The target is an ESAT-6-like protein from Bacillota: MAIKFDYNQTMNQAKLLEELAGDMQNQCVSKLNAVYDNVDAAWSGQAAKVYLAYIRGVQDDLGKKAKYLRDTADFLRTAAQKMRAADAAAKQFAQRV

The starting design is a 69-residue minibinder: DEDSSESPLEFLREFRRVLTDLLSSIVRRLRSLYASSDDPDVGEILEELIQMFSEVMDSDTQKFFDLFQ

The predicted pose of the binder on its target:
Amino acid sequence: MAIKFDYNQTMNQAKLLEELAGDMQNQCVSKLNAVYDNVDAAWSGQAAKVYLAYIRGVQDDLGKKAKYLRDTADFLRTAAQKMRAADAAAKQFAQRV
Amino acid sequence: DEDSSESPLEFLREFRRVLTDLLSSIVRRLRSLYASSDDPDVGEILEELIQMFSEVMDSDTQKFFDLFQ
Repeated sequence: MAIKFDYNQTMNQAKLLEELAGDMQNQCVSKLNAVYDNVDAAWSGQAAKVYLAYIRGVQDDLGKKAKYLRDTADFLRTAAQKMRAADAAAKQFAQRV
Repeated sequence: DEDSSESPLEFLREFRRVLTDLLSSIVRRLRSLYASSDDPDVGEILEELIQMFSEVMDSDTQKFFDLFQ
């Protein structure tokens, strides 16, 4: 027997995943900006510039991954809604004799 | 001007600590979602996300150390 999706469980998991993505984005900005500012204030020259650029690159990459988490949450939410609608339509069809 | 700070390694350690804490928190929360999932398709998606973040920490840290060589 195929495992039937649980609409409420899937919608809740999408919500928690979206919250994780938001927290990740906020912490990515705040914590990595703090590291960046510390280096920028205390360290200069070409090596510091390379390190500062690397911190920004990682920050940008994590921001893109946070967006990917939000897109995944949206996919789960949409899939759950479509499965619920298809199940309702199938029940209506099955009652037609 | 040369940087008067003590050591590039101290900044590297701070960055690595902050990044490790961020990634560990993300992976832990994804594992909690995975453990609560009854749908194997959702579980597969969450497992792929866990794998993606688990690999980021090792790759970025190693590349940064290579730049200082």

The site runs along the target's helices. It includes a hydrophobic patch around L32, V35, Y51, Y54, I55 and V58, continues past L20 and M24 to L17, L69, F75 and L76, and is bordered by polar residues such as Q9, Q13, D23, D61 and K65. The binder lays two helices against it, joined by a short loop. Every structure and outcome here comes from computer prediction, and none was measured in the laboratory. Edits always name binder residues, and each trial starts from the best design so far.

What does F15E + D39W + I45Y do, with one edit in each helix and one in the loop?

Prediction: It scores far below the starting design, and the model cannot place the binder with confidence. F15 had nestled among the target's L32, V35, Y51, Y54, I55 and V58, while I45 met target F75 and D39 grazed target F5. Burying a charge in a hydrophobic patch is a likely cause, though the three edits cannot be separated.

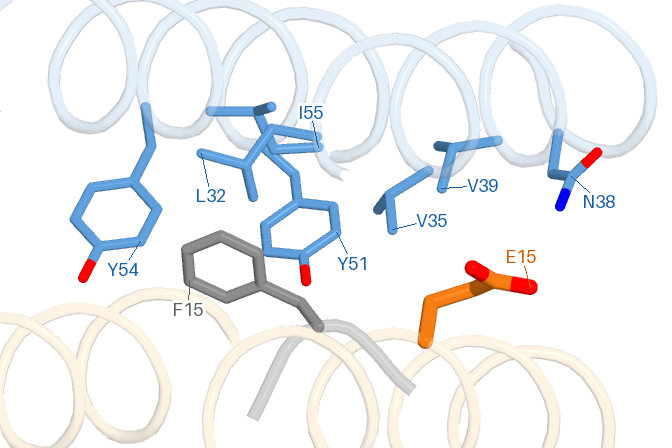
F15E near target L32, V35, Y51, Y54 and I55, with the old side chain gray, the new one orange and target residues blue. Dashes in these pictures mark polar contacts in a single prediction; the discussion ignores those that don't recur across predictions.

How does L22E, in the first helix, fare?

Prediction: The design scores below the starting one. Leucine lay against the target's Q27 and K31; glutamate touches C28 and forms a salt bridge with K31. Binder F15 and V18 also lose hold of target V35. The new charge pair apparently does not repay the lost hydrophobic packing.

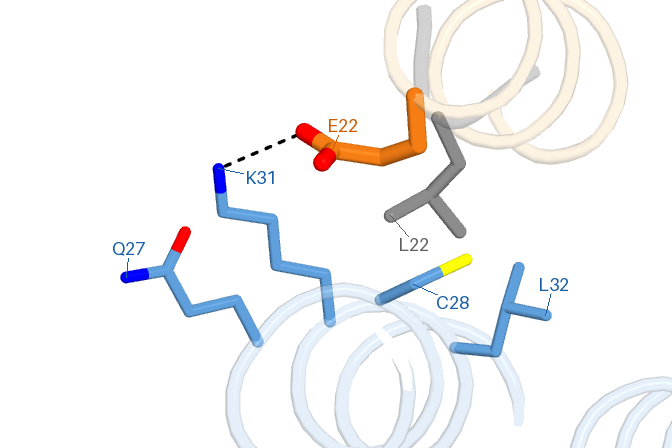
L22E with target Q27, C28, K31 and L32.

What about D60E, in the second helix?

Prediction: It scores above the starting design and becomes the best design so far. Both residues make a backbone hydrogen bond with target Y54, and both sit near the like charge of target D61. Glutamate, one carbon longer, adds a side-chain hydrogen bond to Y54, which may explain the gain despite some lost packing elsewhere.

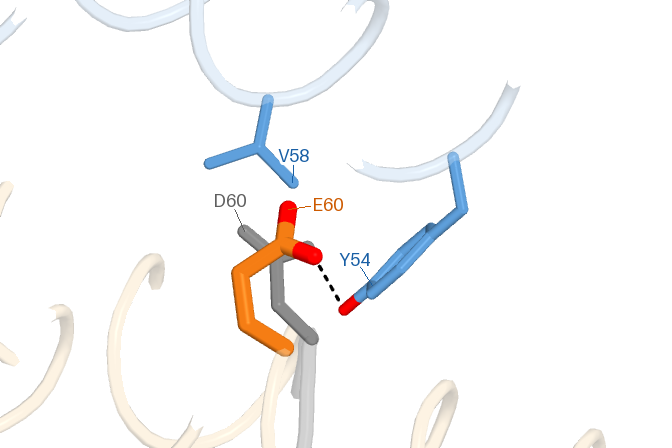
D60E beside target Y54 and V58.

What follows from D38N + M52Q + F64G, in the loop and second helix?

Prediction: The combination scores below the best design so far. N38 loses the aspartate's side-chain hydrogen bond to target Q9. Q52 only brushes the target's K65 and Y68, where methionine rested firmly, and G64 trades ring contact with target Y54 for a backbone hydrogen bond. Thinner packing is a plausible cause, but no single edit can be blamed.

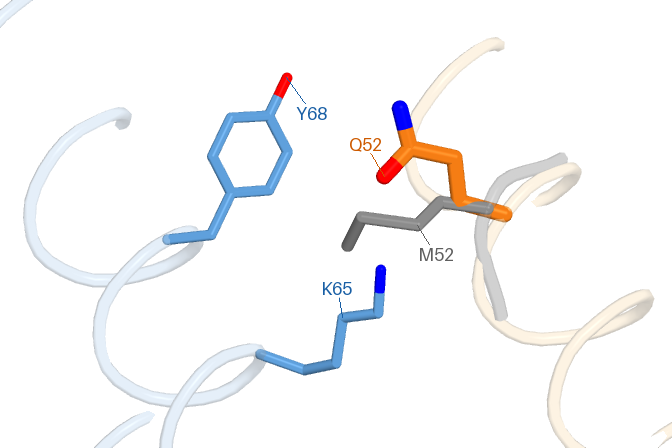
M52Q with target K65 and Y68.

Does S36G, at the end of the first helix, change anything?

Prediction: It scores about level and is not kept. In this comparison serine and glycine both make only glancing contact with the target's Q9 and Q13, so the hydroxyl seems to contribute little.

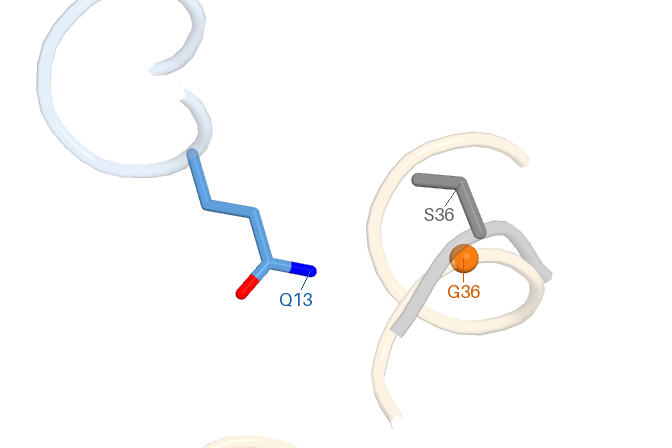
S36G near target Q13.

What happens when D38K reverses a charge in the loop?

Prediction: The design scores much the same, so D38 stays. Lysine gives up the side-chain hydrogen bond to target Q9 but lies against it and keeps the backbone bond. That backbone bond needs no particular side chain, which may explain the tolerance.

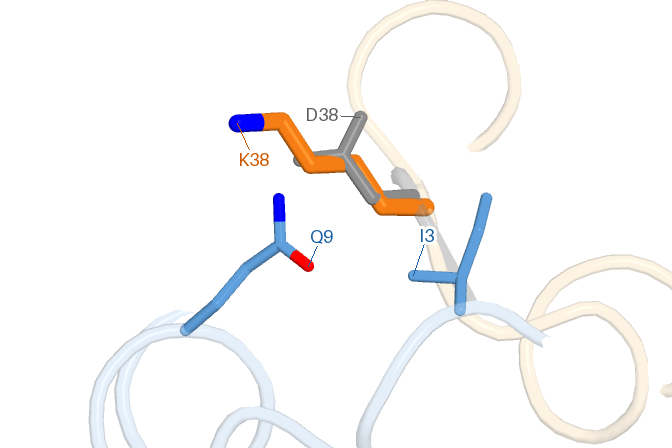
D38K with target I3 and Q9.

How does L46F, in the second helix, compare?

Prediction: It scores above the best design so far and is carried forward. Leucine hardly reached target Q13, whereas phenylalanine presses against both Q13 and L76. Nearby, binder L33 gains packing with Q13, and S36 and S37 gain hydrogen bonds to target Q9 and Q13, respectively. The larger ring probably fills spare room and settles this end of the interface.

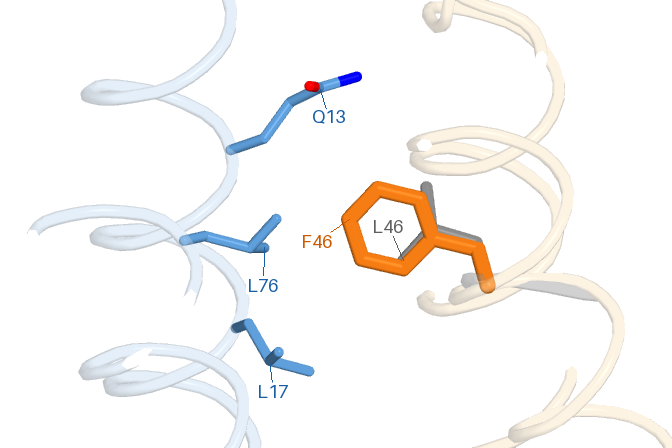
L46F among target Q13, L17 and L76.

What comes of P8A + P40G + V56Y, spread over both helices?

Prediction: Together they score on a par with the best design so far, and are set aside. A8 touches target W43 as proline did, and neither residue at 40 holds a steady contact. Valine met only target K65; Y56 also reaches L62 and D61, hydrogen bonding to the latter. Contacts lost elsewhere, including binder M52 with K65, may offset that.

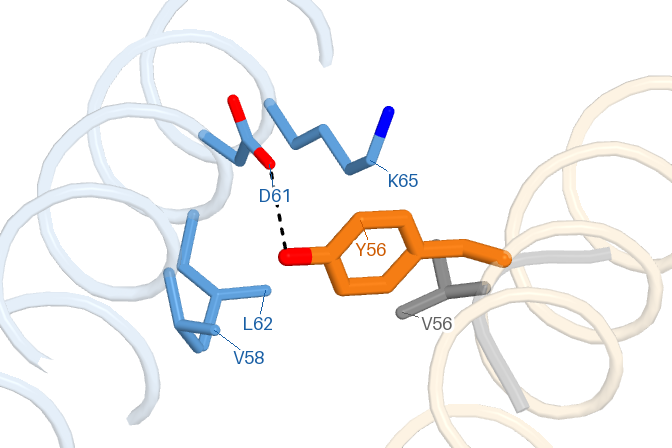
V56Y with target V58, D61, L62 and K65.

And F11Y on its own, in the first helix?

Prediction: It scores about even and is not adopted. Either ring lies against the target's N38, V39, A42 and W43. The added hydroxyl finds no partner, and a backbone hydrogen bond to target Y51 disappears without evident cost.

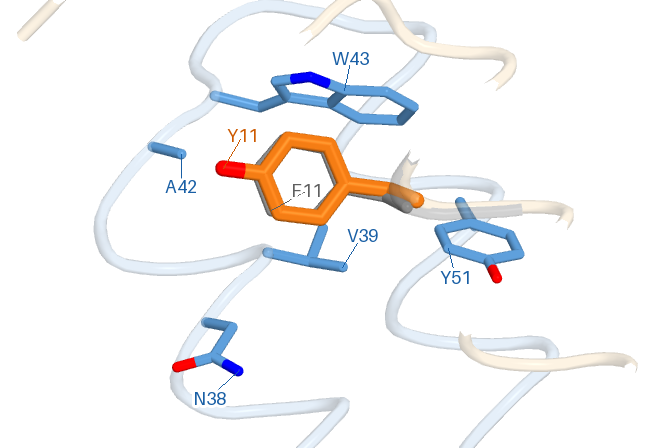
F11Y with target N38, V39, A42, W43 and Y51.

What does M52Y + E60I + F64W do to the second helix?

Prediction: This design scores below the best so far. Y52 retains the contacts with target K65 and Y68, but I60 loses both hydrogen bonds to target Y54 and its contact with V58. W64 finds no steady partner, where phenylalanine had skimmed Y54. The loss at 60 fits the earlier benefit of glutamate, although this trial does not isolate it.

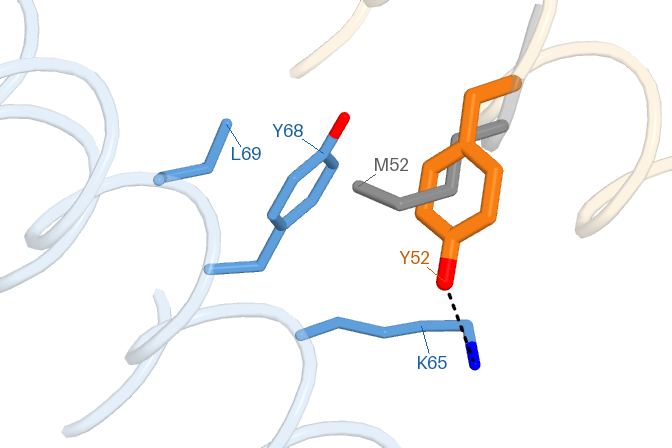
M52Y beside target K65, Y68 and L69.

Where does F46V leave the design?

Prediction: It scores below the best design so far. Valine loses the ring's contacts with target Q13 and L76, and binder L33 and S36 lose their hydrogen bonds to Q13. With phenylalanine ahead of both leucine and valine, reach appears to matter here as well as hydrophobicity.

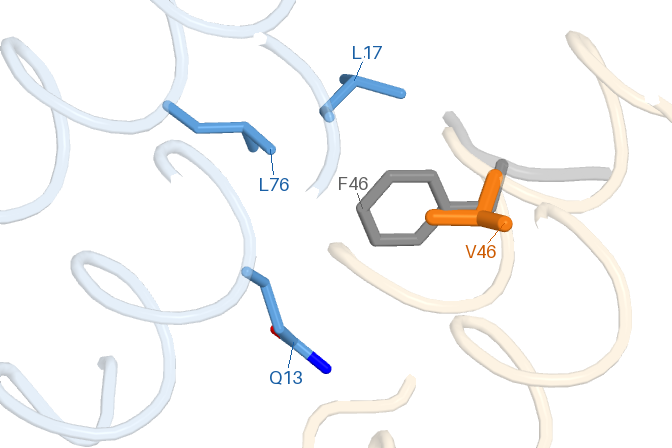
F46V with target Q13, L17 and L76.

What is the effect of L33G + D38L + D39Y, in and just before the loop?

Prediction: The result scores far below the best design so far. G33 keeps a backbone hydrogen bond to target Q13 but loses leucine's packing against Q13, L16 and L17. L38 retains only its backbone bond to target Q9. Y39 gains packing and backbone partners for hydrogen bonding at the target's K4, F5 and D6, which aspartate at most grazed. The gap at 33, where glycine may also loosen the helix, is a reasonable but unproven suspect.

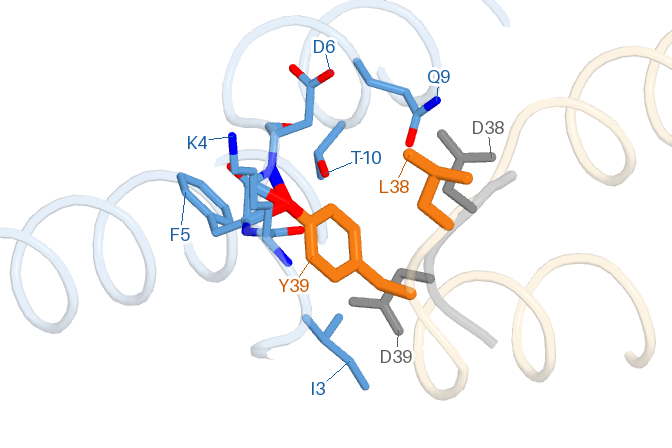
D39Y and D38L near target I3, K4, F5, D6, Q9 and T10.

How does F11Y + V56Y + F68I, across both helices, turn out?

Prediction: It scores above the best design so far, and all three edits are kept. Y11 holds the target's N38 and A42 but releases V39, W43 and Y51. Y56 keeps valine's contact with target K65 and adds packing and a hydrogen bond with D61. I68 touches target Y51 more lightly than phenylalanine did, while binder L67 moves onto that ring. F11Y alone made no difference, nor did V56Y in other company, so the gain could come from F68I or from the combination.

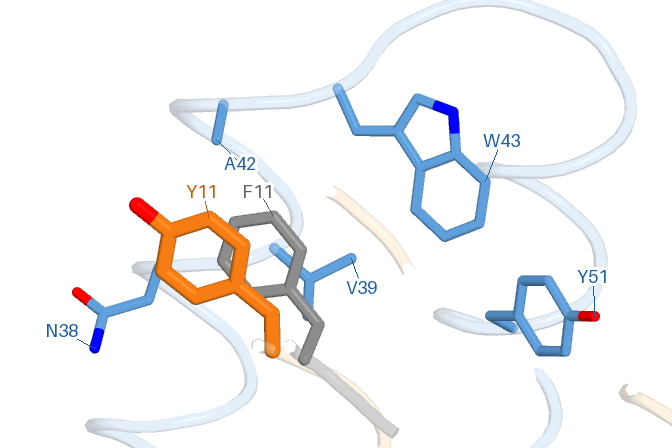
F11Y among target N38, V39, A42, W43 and Y51.

Does S4I, near the binder's N-terminus, matter?

Prediction: It scores about the same and is left out. Neither side chain makes steady contact with the target, so the added hydrophobic surface seems to have nothing to cover.

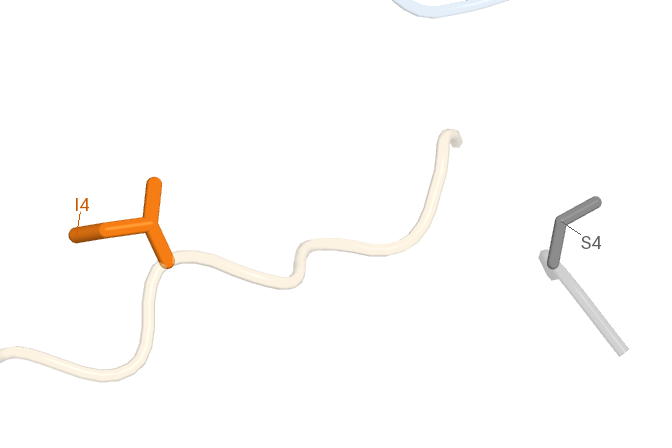
S4I, with the old binder laid onto the new pose and no target residue close enough to draw.

What about S5P, at the start of the first helix?

Prediction: The design again scores level, and serine stays. Neither residue engages the target, and proline is often tolerated in a helix's first turn. Binder P40 loses contact with target I3, at no apparent cost.

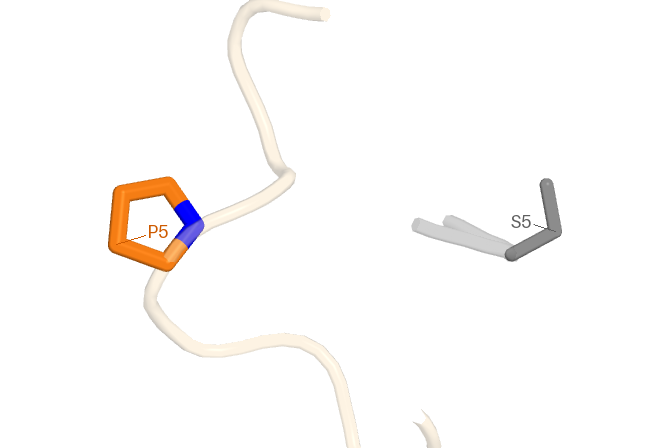
S5P, with the old binder laid onto the new pose and no target residue near enough to show.

How does L22I fare in the first helix?

Prediction: It scores alongside the best design so far, which keeps its leucine. Both isomers rest against the target's Q27 and L32. Set beside L22E, this suggests that hydrophobic character matters more here than exact branching.

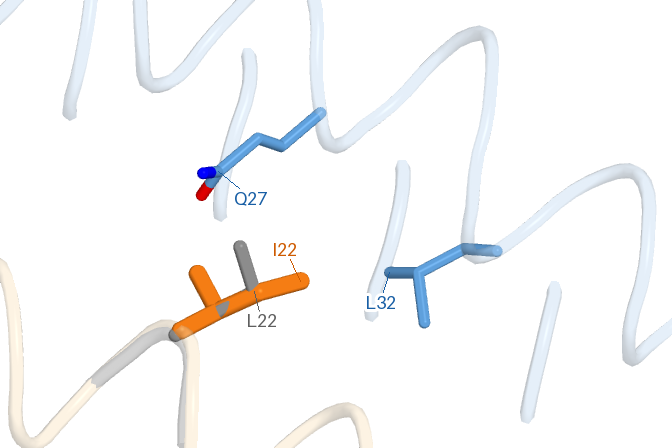
L22I with target Q27 and L32.

What does F15K do in the same helix?

Prediction: It scores below the best design so far. Phenylalanine touched the target's L32, V35, Y54, I55 and V58; lysine keeps only V35, and binder V18 loses its contacts with target K31 and L32. A flexible, charged chain seems a poor substitute for a ring in this patch, consistent with the trial containing F15E.

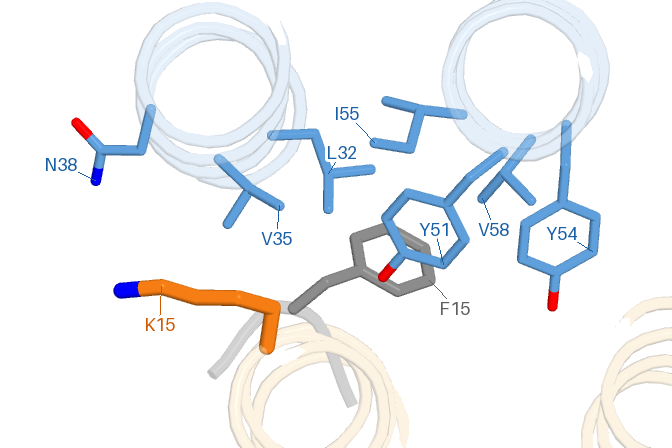
F15K among target L32, V35, N38, Y51, Y54, I55 and V58.

The best design overall carries F11Y + L46F + V56Y + E at position 60 (D60E) + F68I. It scores far above the start, with a confidently predicted interface: DEDSSESPLEYLREFRRVLTDLLSSIVRRLRSLYASSDDPDVGEIFEELIQMFSEYMDSETQKFFDLIQ

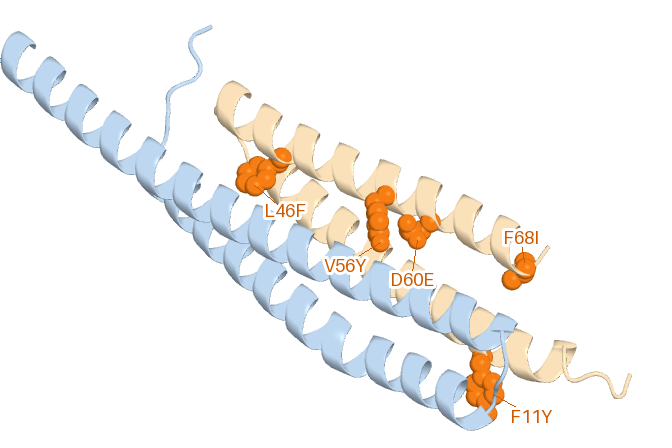
The whole final complex, with the target pale blue, the binder pale orange and the side chains that differ from the start as orange spheres.

Against this target, the predictions favor hydrophobic packing along both binder helices, with hydrogen bonds at the edges. The clearest preferences are phenylalanine at 15 for the target's patch around L32, V35 and I55, leucine or isoleucine at 22, phenylalanine at 46 to reach target Q13 and L76, and glutamate at 60 to bond with target Y54. Position 11 accepts either phenylalanine or tyrosine, while Y56 and I68 have support only as part of a combination.

Binder L33 covers target L16 and L17, and looks worth keeping, though it was never changed alone. Binder I26, L30, L49 and F53 complete the modelled hydrophobic face, and R29 pairs with target D23, but none of these was varied. Positions 4, 5, 36 and 38 tolerate the single edits tried. The predictions argue against charges at 15 or 22, even with a salt bridge on offer, and against a small side chain at 46.